# Substitutions in a minibinder against phospholipase A2 inhibitor PIP

The target is the snake phospholipase A2 inhibitor PIP.

Target sequence: MKSLQTICLLFIFIARGTSDKCEICHGFGDDCDGYQEECPSPEDRCGKILIDIALAPVSFRATHKNCFSSSICKLGRVDIHVWDGVYIRGRTNCCDNDQCEDQPLPGLPLSLQNGLYCPGAFGIFTEDSTEHEVKCRGTETMCLDLVGYRQESYAGNITYNIKGCVSSCPLVTLSERGHEGRKNDLKKVECREALKPASSD

Starting binder sequence: MSLFEEYKELFEEGKNNENFKKKAKEFFEKHKDDEFMKKFLKIVGFDDFDEEDYAFLFDAFAFFIFFNIFLN

In silico complex, binder last:
């Protein structure tokens, strides 16, 4: 009994020895290369966020690898539609080993319109921008309304605003945990149910 | 005046300006050697664009700035 318990504890310690470091990087493209660093919290997991930005006919892809909290790891797929042909699709994958950081994420296909709509807007250097109607897609059942600030070396304090259809409110979760050591000030963060057309009857 | 101050001024002038497309082209050509601008132009695959394409590229640059806020 004692020797079996001792052997089990040794296996647990051996299995834990390599899970405390994660690759830290960000950049545009399908992948990024960075340094291995210990996570600031022992409860954090290694993870990868892949983001597709579409501005037809141009698109970007961005990758972020870091130690992520459970709140960020639970985000899964997050879609934001700002207006027709302009959207952001993100997927978060966390795991207990560095192999999941190297796994390709599945494609992020555009979902069908779901009959709901939201105000859409985007701008920088302003808290308010011209609104357009955005037709929501798939699981986008919420409307996001976000106003924030960020200090940047290039432009000082950048004000930004974004509205659109969202599948969940991921930016609220990120704001609650604080920003990656940067001073952000989220002035307005609202999520509410997406609208049904009044004349659909 | 910095690249971002010029971008902001042109952004506030808006697309209703008859010379906006020409001003957008001049903006990108003026700042093409800036390190931040070079990154953007490489990602979008900058080739010879028509004057009409520069108005679109101008809007895409706003999203690029926004994403650099969240990636960094």
């Amino acid at each position: 009994m004692k020797s079996l318990q001792t052997i089990c504890l040794l296996f647990i310690f051996i299995a834990r020895g390599t899970s405390d470091k994660c690759e830290i990087c960000h950049g545009f493209g399908d992948d990024c290369d960075g340094y291995q660093e210990e996570c600031p919290s022992p409860e954090d997991r290694c993870g990868k966020i892949l983001i597709d930005i579409a501005l037809a006919p141009v698109s970007f892809r961005a990758t972020h690898k870091n130690c992520f909290s459970s709140s960020i790891c639970k985000l899964g797929r997050v879609d934001i539609h700002v207006w027709d042909g302009v959207y952001i699709r993100g997927r978060t994958n966390c795991c207990d080993n560095d192999q999941c950081e190297d796994q390709p994420l599945p494609g992020l296909p555009l979902s069908l319109q779901n009959g709901l709509y939201c105000p859409g807007a985007f701008g920088i250097f302003t808290e308010d921008s011209t609104e357009h109607e955005v037709k929501c897609r798939g699981t986008e059942t919420m409307c996001l309304d976000l106003v924030g600030y960020r200090q940047e070396s290039y432009a000082g304090n950048i004000t930004y605003n974004i509205k659109g259809c969202v599948s969940s409110c991921p930016l609220v979760t990120l704001s609650e945990r604080g920003h990656e050591g940067r001073k952000n000030d989220l002035k307005k963060v609202e999520c509410r149910e997406a609208l049904k057309p009044a004349s659909s009857d | 005046m910095s690249l971002f101050e010029e971008y902001k001024e042109l952004f506030e002038e808006g697309k209703n300006n008859e010379n906006f497309k020409k001003k957008a082209k001049e903006f990108f050509e003026k700042h093409k050697d800036d390190e931040f601008m070079k990154k953007f132009l490489k990602i979008v695959g900058f080739d010879d664009f028509d004057e009409e394409d520069y108005a679109f590229l101008f809007d895409a640059f706003a999203f690029f700035i926004f994403f650099n806020i969240f990636l960094n």

All structures and binding effects here are model predictions, and experiments might show something different.

## F40Y, I69V and F70L

The binder's Phe40 grazes target Phe60. Its Ile69 and Phe70, in helix 4, both contact target Tyr160, and Ile69 also touches Arg150 and Ile158. The mutant is computed to bind about as well as the starting design, which is retained. Val69 keeps a backbone hydrogen bond to Arg150 and trades Tyr160 for Glu152, while Tyr40 and Leu70 make little contact. Packing against Tyr160 from these positions seems dispensable.

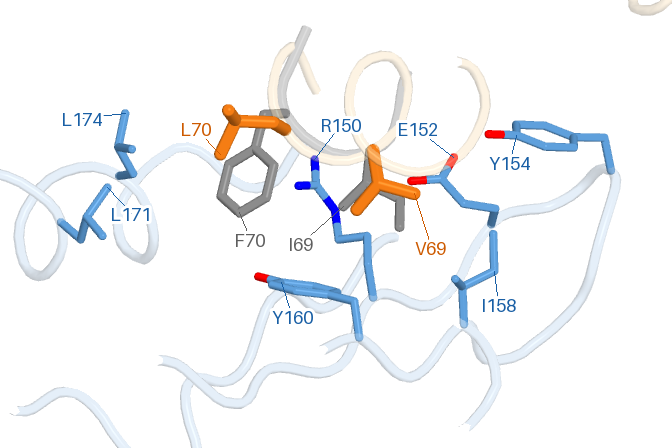
I69V and F70L near target Arg150, Glu152, Ile158 and Tyr160, with old side chains gray, new ones orange and target residues blue. Throughout, dashed lines are the polar contacts of just the one model drawn; a bond that most other predictions lack is treated as absent in the text.

## F36L, I43R and F66A

Binder Phe36 rests on target Tyr154, Ile43 on Phe28 and Phe60, and Phe66 on Phe122, Tyr160 and Ile162. This mutant underperforms the starting design in silico. It cannot be placed on the target with confidence, so its contacts are unknown. Removing aromatic rings and bringing a charge to a nonpolar patch could both be costly.

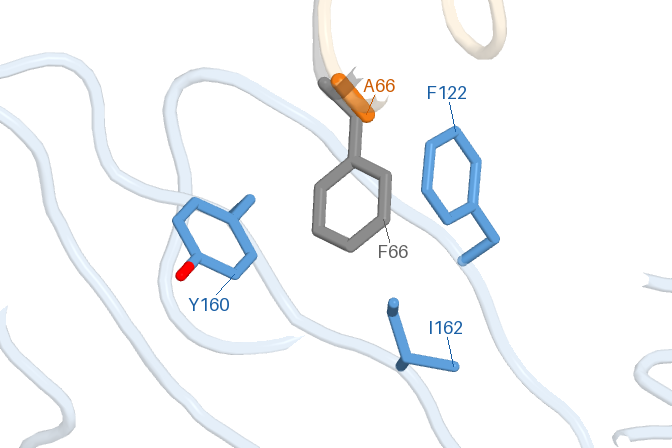
F66A beside target Phe122, Tyr160 and Ile162.

## S2N and F40Y

Binder Ser2 has no lasting contact with the target, and Phe40 only brushes its Phe60. Computed binding is essentially unchanged, and the starting design stays. Neither new residue engages the target steadily, as suits positions at or beyond the edge of the interface.

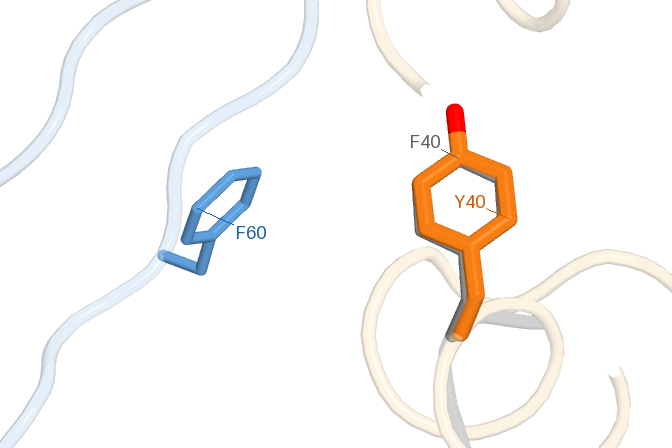
F40Y near target Phe60.

## K39I and F67V

Binder Lys39, in helix 3, lies against target Phe28, while Phe67, in helix 4, meets Ile51, Ile53 and Ile88. Computed binding goes up sharply, and this mutant becomes the best design so far.

Ile39 offers Phe28 a wholly nonpolar partner, and Val67 touches Phe28 and Ile53. The binder also gains contacts from Phe49 to target Pro57, Ala60 to Phe60, and Phe63 to Ile53. A smaller residue at 67 may let the helix settle better onto the target's strands, though either substitution could be responsible.

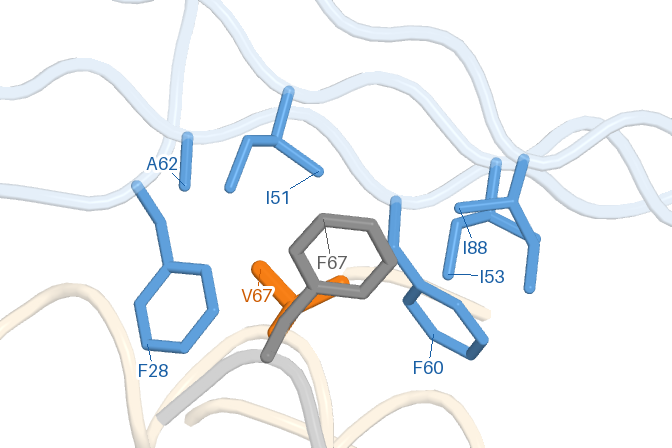
F67V among target Phe28, Ile51, Ile53, Phe60 and Ile88.

## V44K and F64A

The binder's loop residue Val44 covers target Val58 and Phe60, and its Phe64 contacts Phe28 and Phe60. By the model, the mutant is far less likely to bind than the best design so far. Lys44 finds no steady partner. Ala64 still reaches both rings, but a methyl group buries much less surface than a phenyl group, so both substitutions probably leave this hydrophobic patch poorly covered.

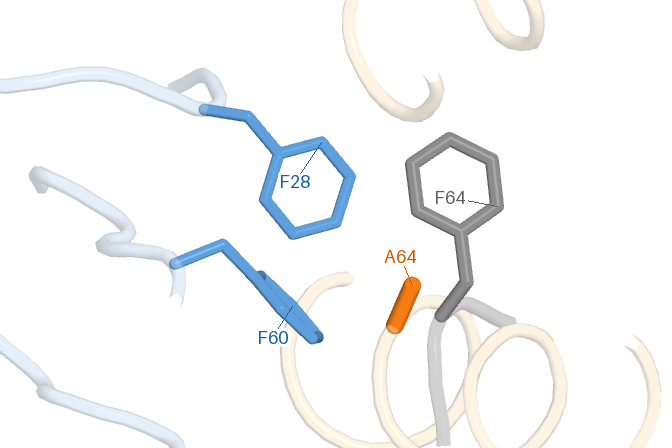
F64A beside target Phe28 and Phe60.

## I43L, F49M and A60L

Binder Ile43 touches target Phe28 and Phe60, Phe49 touches Pro57 and Val58, and Ala60 faces Phe60. Together the substitutions are computed to be unfavorable. Leu43 keeps the same partners, Met49 disengages, and Leu60 moves to Leu55 and Val58. Binder Phe40 and Val44 also lose target Phe60, suggesting that added bulk at 60 may disturb nearby packing.

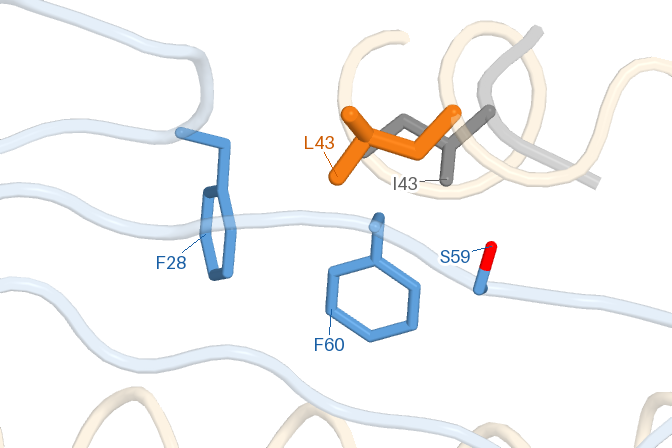
I43L near target Phe28, Ser59 and Phe60.

## F56I and N68H

In helix 4, binder Phe56 lies across target Leu55, Pro57 and Val58, and Asn68 hydrogen-bonds to Tyr154. The mutant is level with the best design so far in silico and is not adopted. Ile56 retains Leu55 and Pro57, while His68 preserves the hydrogen bond and packs against Phe28 and Tyr154. Position 56 apparently does not need a ring.

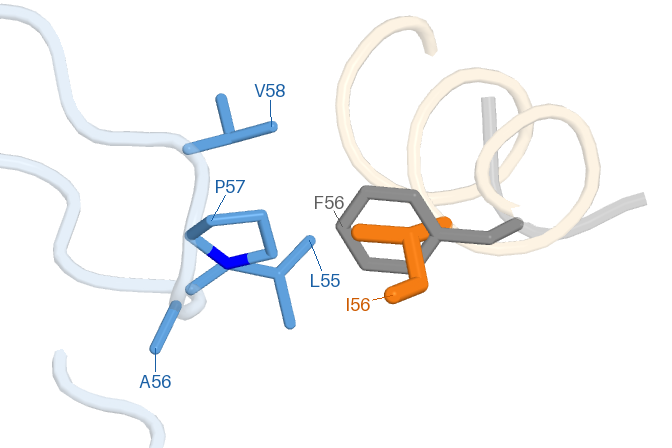
F56I beside target Leu55, Pro57 and Val58.

## F66L, F70L and L71M

Binder Phe66 contacts target Ile88, Phe122, Tyr160 and Ile162. The backbone of Phe70 bonds to His64, and Leu71 touches His26, Phe28 and Ala62. Predicted binding hardly moves, so the best design so far stands. Leu66 keeps its partners except Ile88, Leu70 makes only glancing contacts, and Met71 adds Ile51 and a backbone bond to His64. Sizable nonpolar side chains seem able to stand in for one another here.

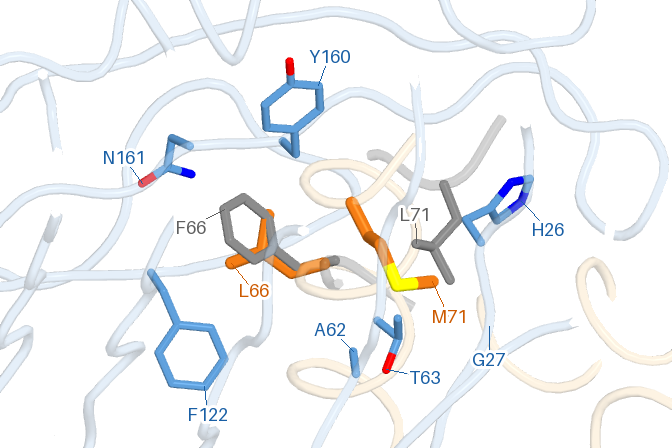
L71M and F66L, with the old binder overlaid on the new pose, near target His26, Ala62, Phe122 and Tyr160.

## A62M and N68M

The binder's Ala62 sits against target Ile124, and its Asn68 hydrogen-bonds to Tyr154. In the model, this mutant scores below the best design so far. Met62 extends to Trp83, Phe122 and Gly123, and Met68 touches Phe28 and Tyr154, bonding to the latter through backbone instead. Binder Phe63 loses target Ile88. Crowding at 62 or the loss of a polar side chain at 68 may outweigh the added contacts.

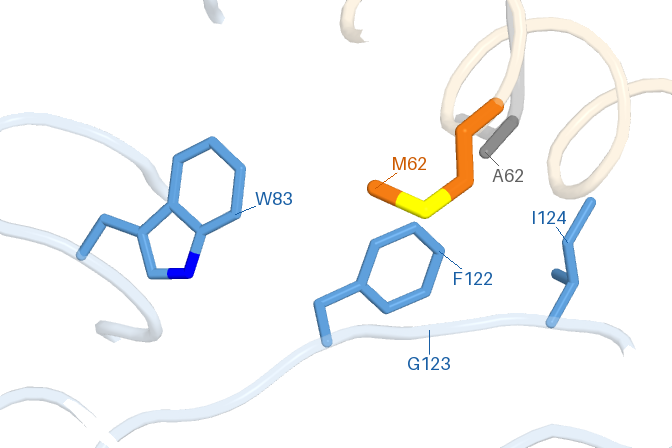
A62M near target Trp83, Phe122, Gly123 and Ile124.

## I43S, G45K and F56T

Binder Ile43 contacts target Phe28 and Phe60, Gly45 has no steady partner, and Phe56 covers Leu55, Pro57 and Val58. The combination outperforms the best design so far in silico and replaces it.

Ser43 keeps Phe28, and Thr56 keeps Leu55 and Pro57. New backbone-to-backbone hydrogen bonds join binder Lys45 to target Ser59 and binder Asp47 to target Pro57, while Phe46, between them, meets Val58. This short binder strand now pairs with the edge of the target's sheet, which plausibly explains the gain, although no substitution is tested alone.

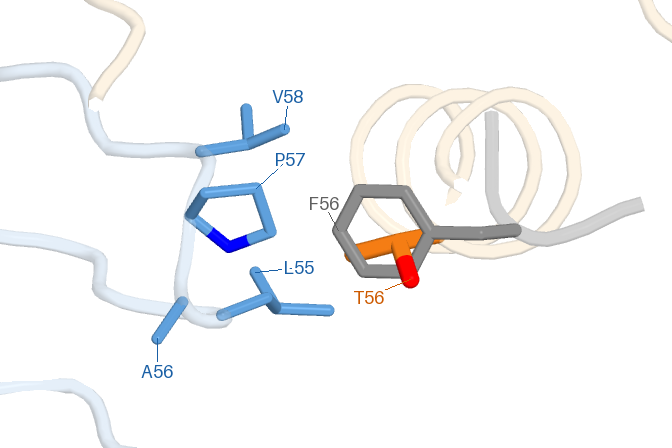
F56T beside target Leu55, Pro57 and Val58.

## F64V and N72R

Binder Phe64 packs against target Phe28 and Phe60, and the terminal Asn72 hydrogen-bonds to His26 and, through backbone, to Arg182. Computed binding goes down steeply. Arg72 gives up those bonds for a salt bridge with Glu152, and Val64 still touches both rings. The salt bridge seems unable to offset the lost bonds, the smaller side chain at 64, or both.

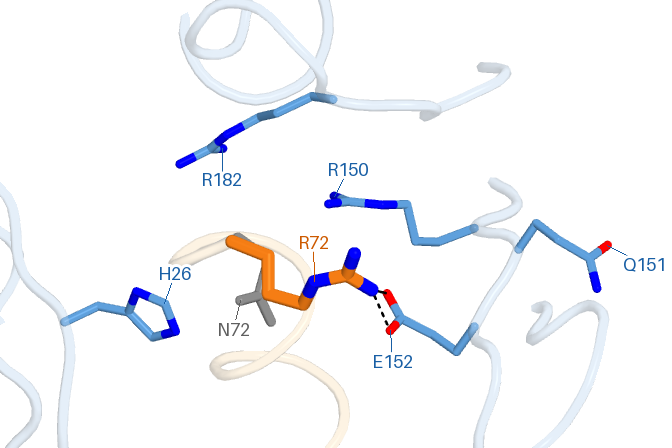
N72R near target His26, Arg150, Glu152 and Arg182.

## F63Y and I65F

Binder Phe63 is surrounded by target Ile53, Leu55, Phe60, Val82, Trp83, Ile88 and Phe122, while Ile65 contacts Ile124 and Ile158. The pair is computed to be strongly unfavorable. Tyr63 loses Val82 and Trp83 and picks up Val86, and Phe65 spreads to Phe125 and Tyr154. Burying a hydroxyl in a nonpolar pocket is a likely cost, and the bulk at 65 may add to it.

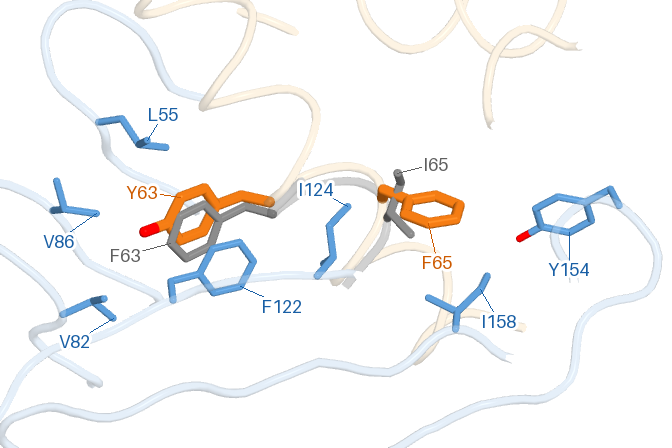
F63Y and I65F among target Leu55, Val82, Val86, Phe122, Ile124 and Ile158.

## F46L and F70L

Phe46, in the binder's short strand, touches target Val58, and Phe70 touches Tyr160 and Asn184. The model scores this mutant above the best design so far, and both substitutions are carried forward. Leu46 holds Val58, while Leu70 switches to Ile51, a suitable aliphatic partner. F70L also appears in earlier mutants with no net gain, so the benefit may come from F46L or depend on the changed surroundings.

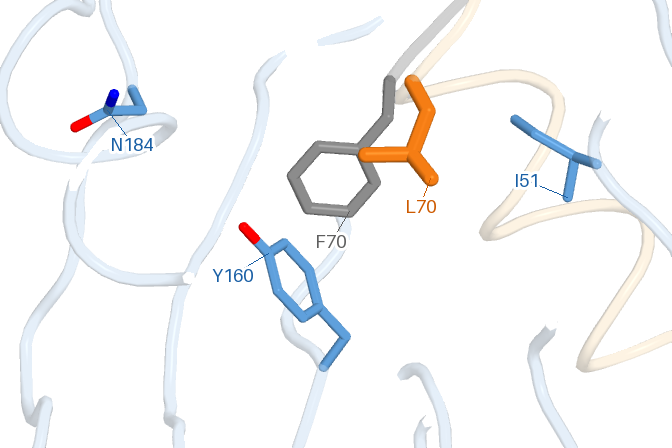
F70L near target Ile51, Tyr160 and Asn184.

## F36V and I69F

Binder Phe36 contacts target Tyr154, and Ile69 touches Arg150 and Ile158. By the model, the mutant is less likely to bind. Phe69 adds Glu152 and Tyr160, but Val36 leaves the target, and binder Asn68 loses its hydrogen bond to Tyr154. The weaker hold on that tyrosine may account for the decline.

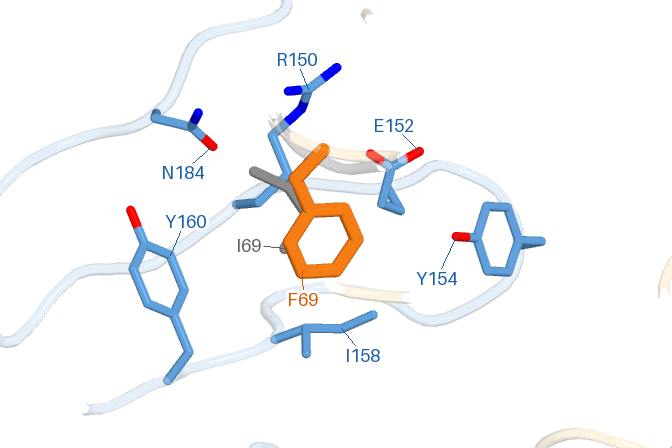
I69F near target Arg150, Glu152, Tyr154, Ile158 and Tyr160.

## K45N, A62Y and N72T

The backbone of binder Lys45 pairs with target Ser59, Ala62 faces Phe122 and Ile124, and Asn72 now only skims His26 and Arg150. This mutant underperforms the best design so far by a wide margin in silico. Tyr62 bonds to the backbone of Asn161, and Thr72 bonds to Arg150 and Arg182. However, binder Asn45, Leu46 and Asp47 lose their hold on the target's edge. Losing the strand pairing is a likely cause, perhaps compounded by bulk at 62.

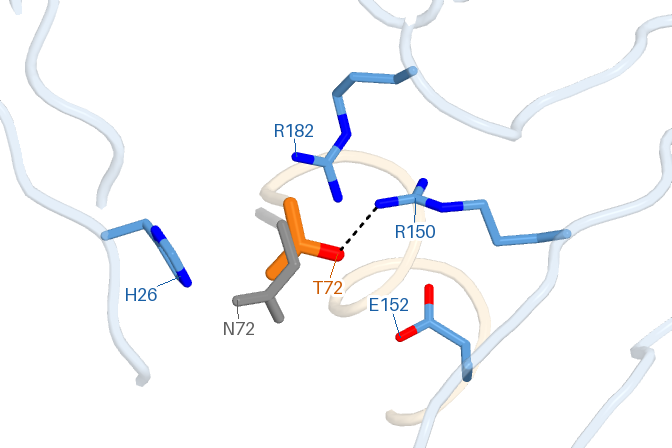
N72T near target His26, Arg150, Glu152 and Arg182.

## T56V and F64L

Binder Thr56 touches target Leu55 and Pro57, and Phe64 lies against Phe28 and Phe60. Computed binding falls a long way. Val56 adds Val58 and Leu64 keeps both partners, but binder Val44 loses Val58 and Phe60, and Asp47 loses its backbone bond to Pro57. Alanine, valine and leucine at 64 all accompany large predicted losses, which points to a need for the ring, though each comes with another substitution.

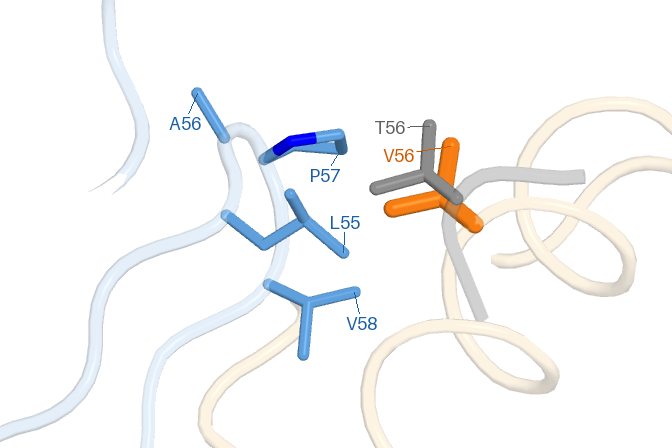
T56V beside target Leu55, Pro57 and Val58.

## The resulting design

The best design overall carries K39I, I43S, G45K, F46L, F56T, F67V and F70L. It far outperforms the starting design in silico, and its interface is predicted with confidence.

Final binder sequence: MSLFEEYKELFEEGKNNENFKKKAKEFFEKHKDDEFMKIFLKSVKLDDFDEEDYATLFDAFAFFIFVNILLN

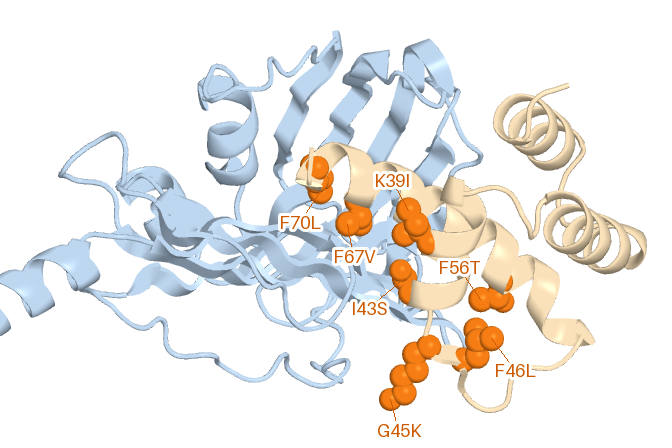
The whole final complex, with the target pale blue, the binder pale orange and side chains that differ from the start as orange spheres.

## What the predictions favor against PIP

The predictions favor a hydrophobic helix laid across the target's strands. Binder Phe63 fills the pocket around target Ile53, Trp83 and Phe122, and Phe64 covers Phe28 and Phe60. Position 66 suits phenylalanine or leucine against Phe122, Tyr160 and Ile162. Smaller side chains fit around these anchors: alanine at 60 and 62, valine at 67, and isoleucine at 65 and 69, with leucine at 70.

At one edge, the model favors backbone pairing of binder residues 45 and 47 with target Ser59 and Pro57, flanked by nonpolar Val44 and Leu46 on Val58. At another, target Tyr154 is well served by binder Phe36 and a hydrogen-bonding side chain at 68.

Since every substitution is tested in combination, the warnings are inferences. The predictions argue against shrinking Phe64 or Phe36, adding a hydroxyl at 63, enlarging Ala60 or Ala62, placing a charge at 43 or 44, and disrupting the strand pairing. Extra contacts alone are a poor guide, since several mutants gain them while computed binding goes down.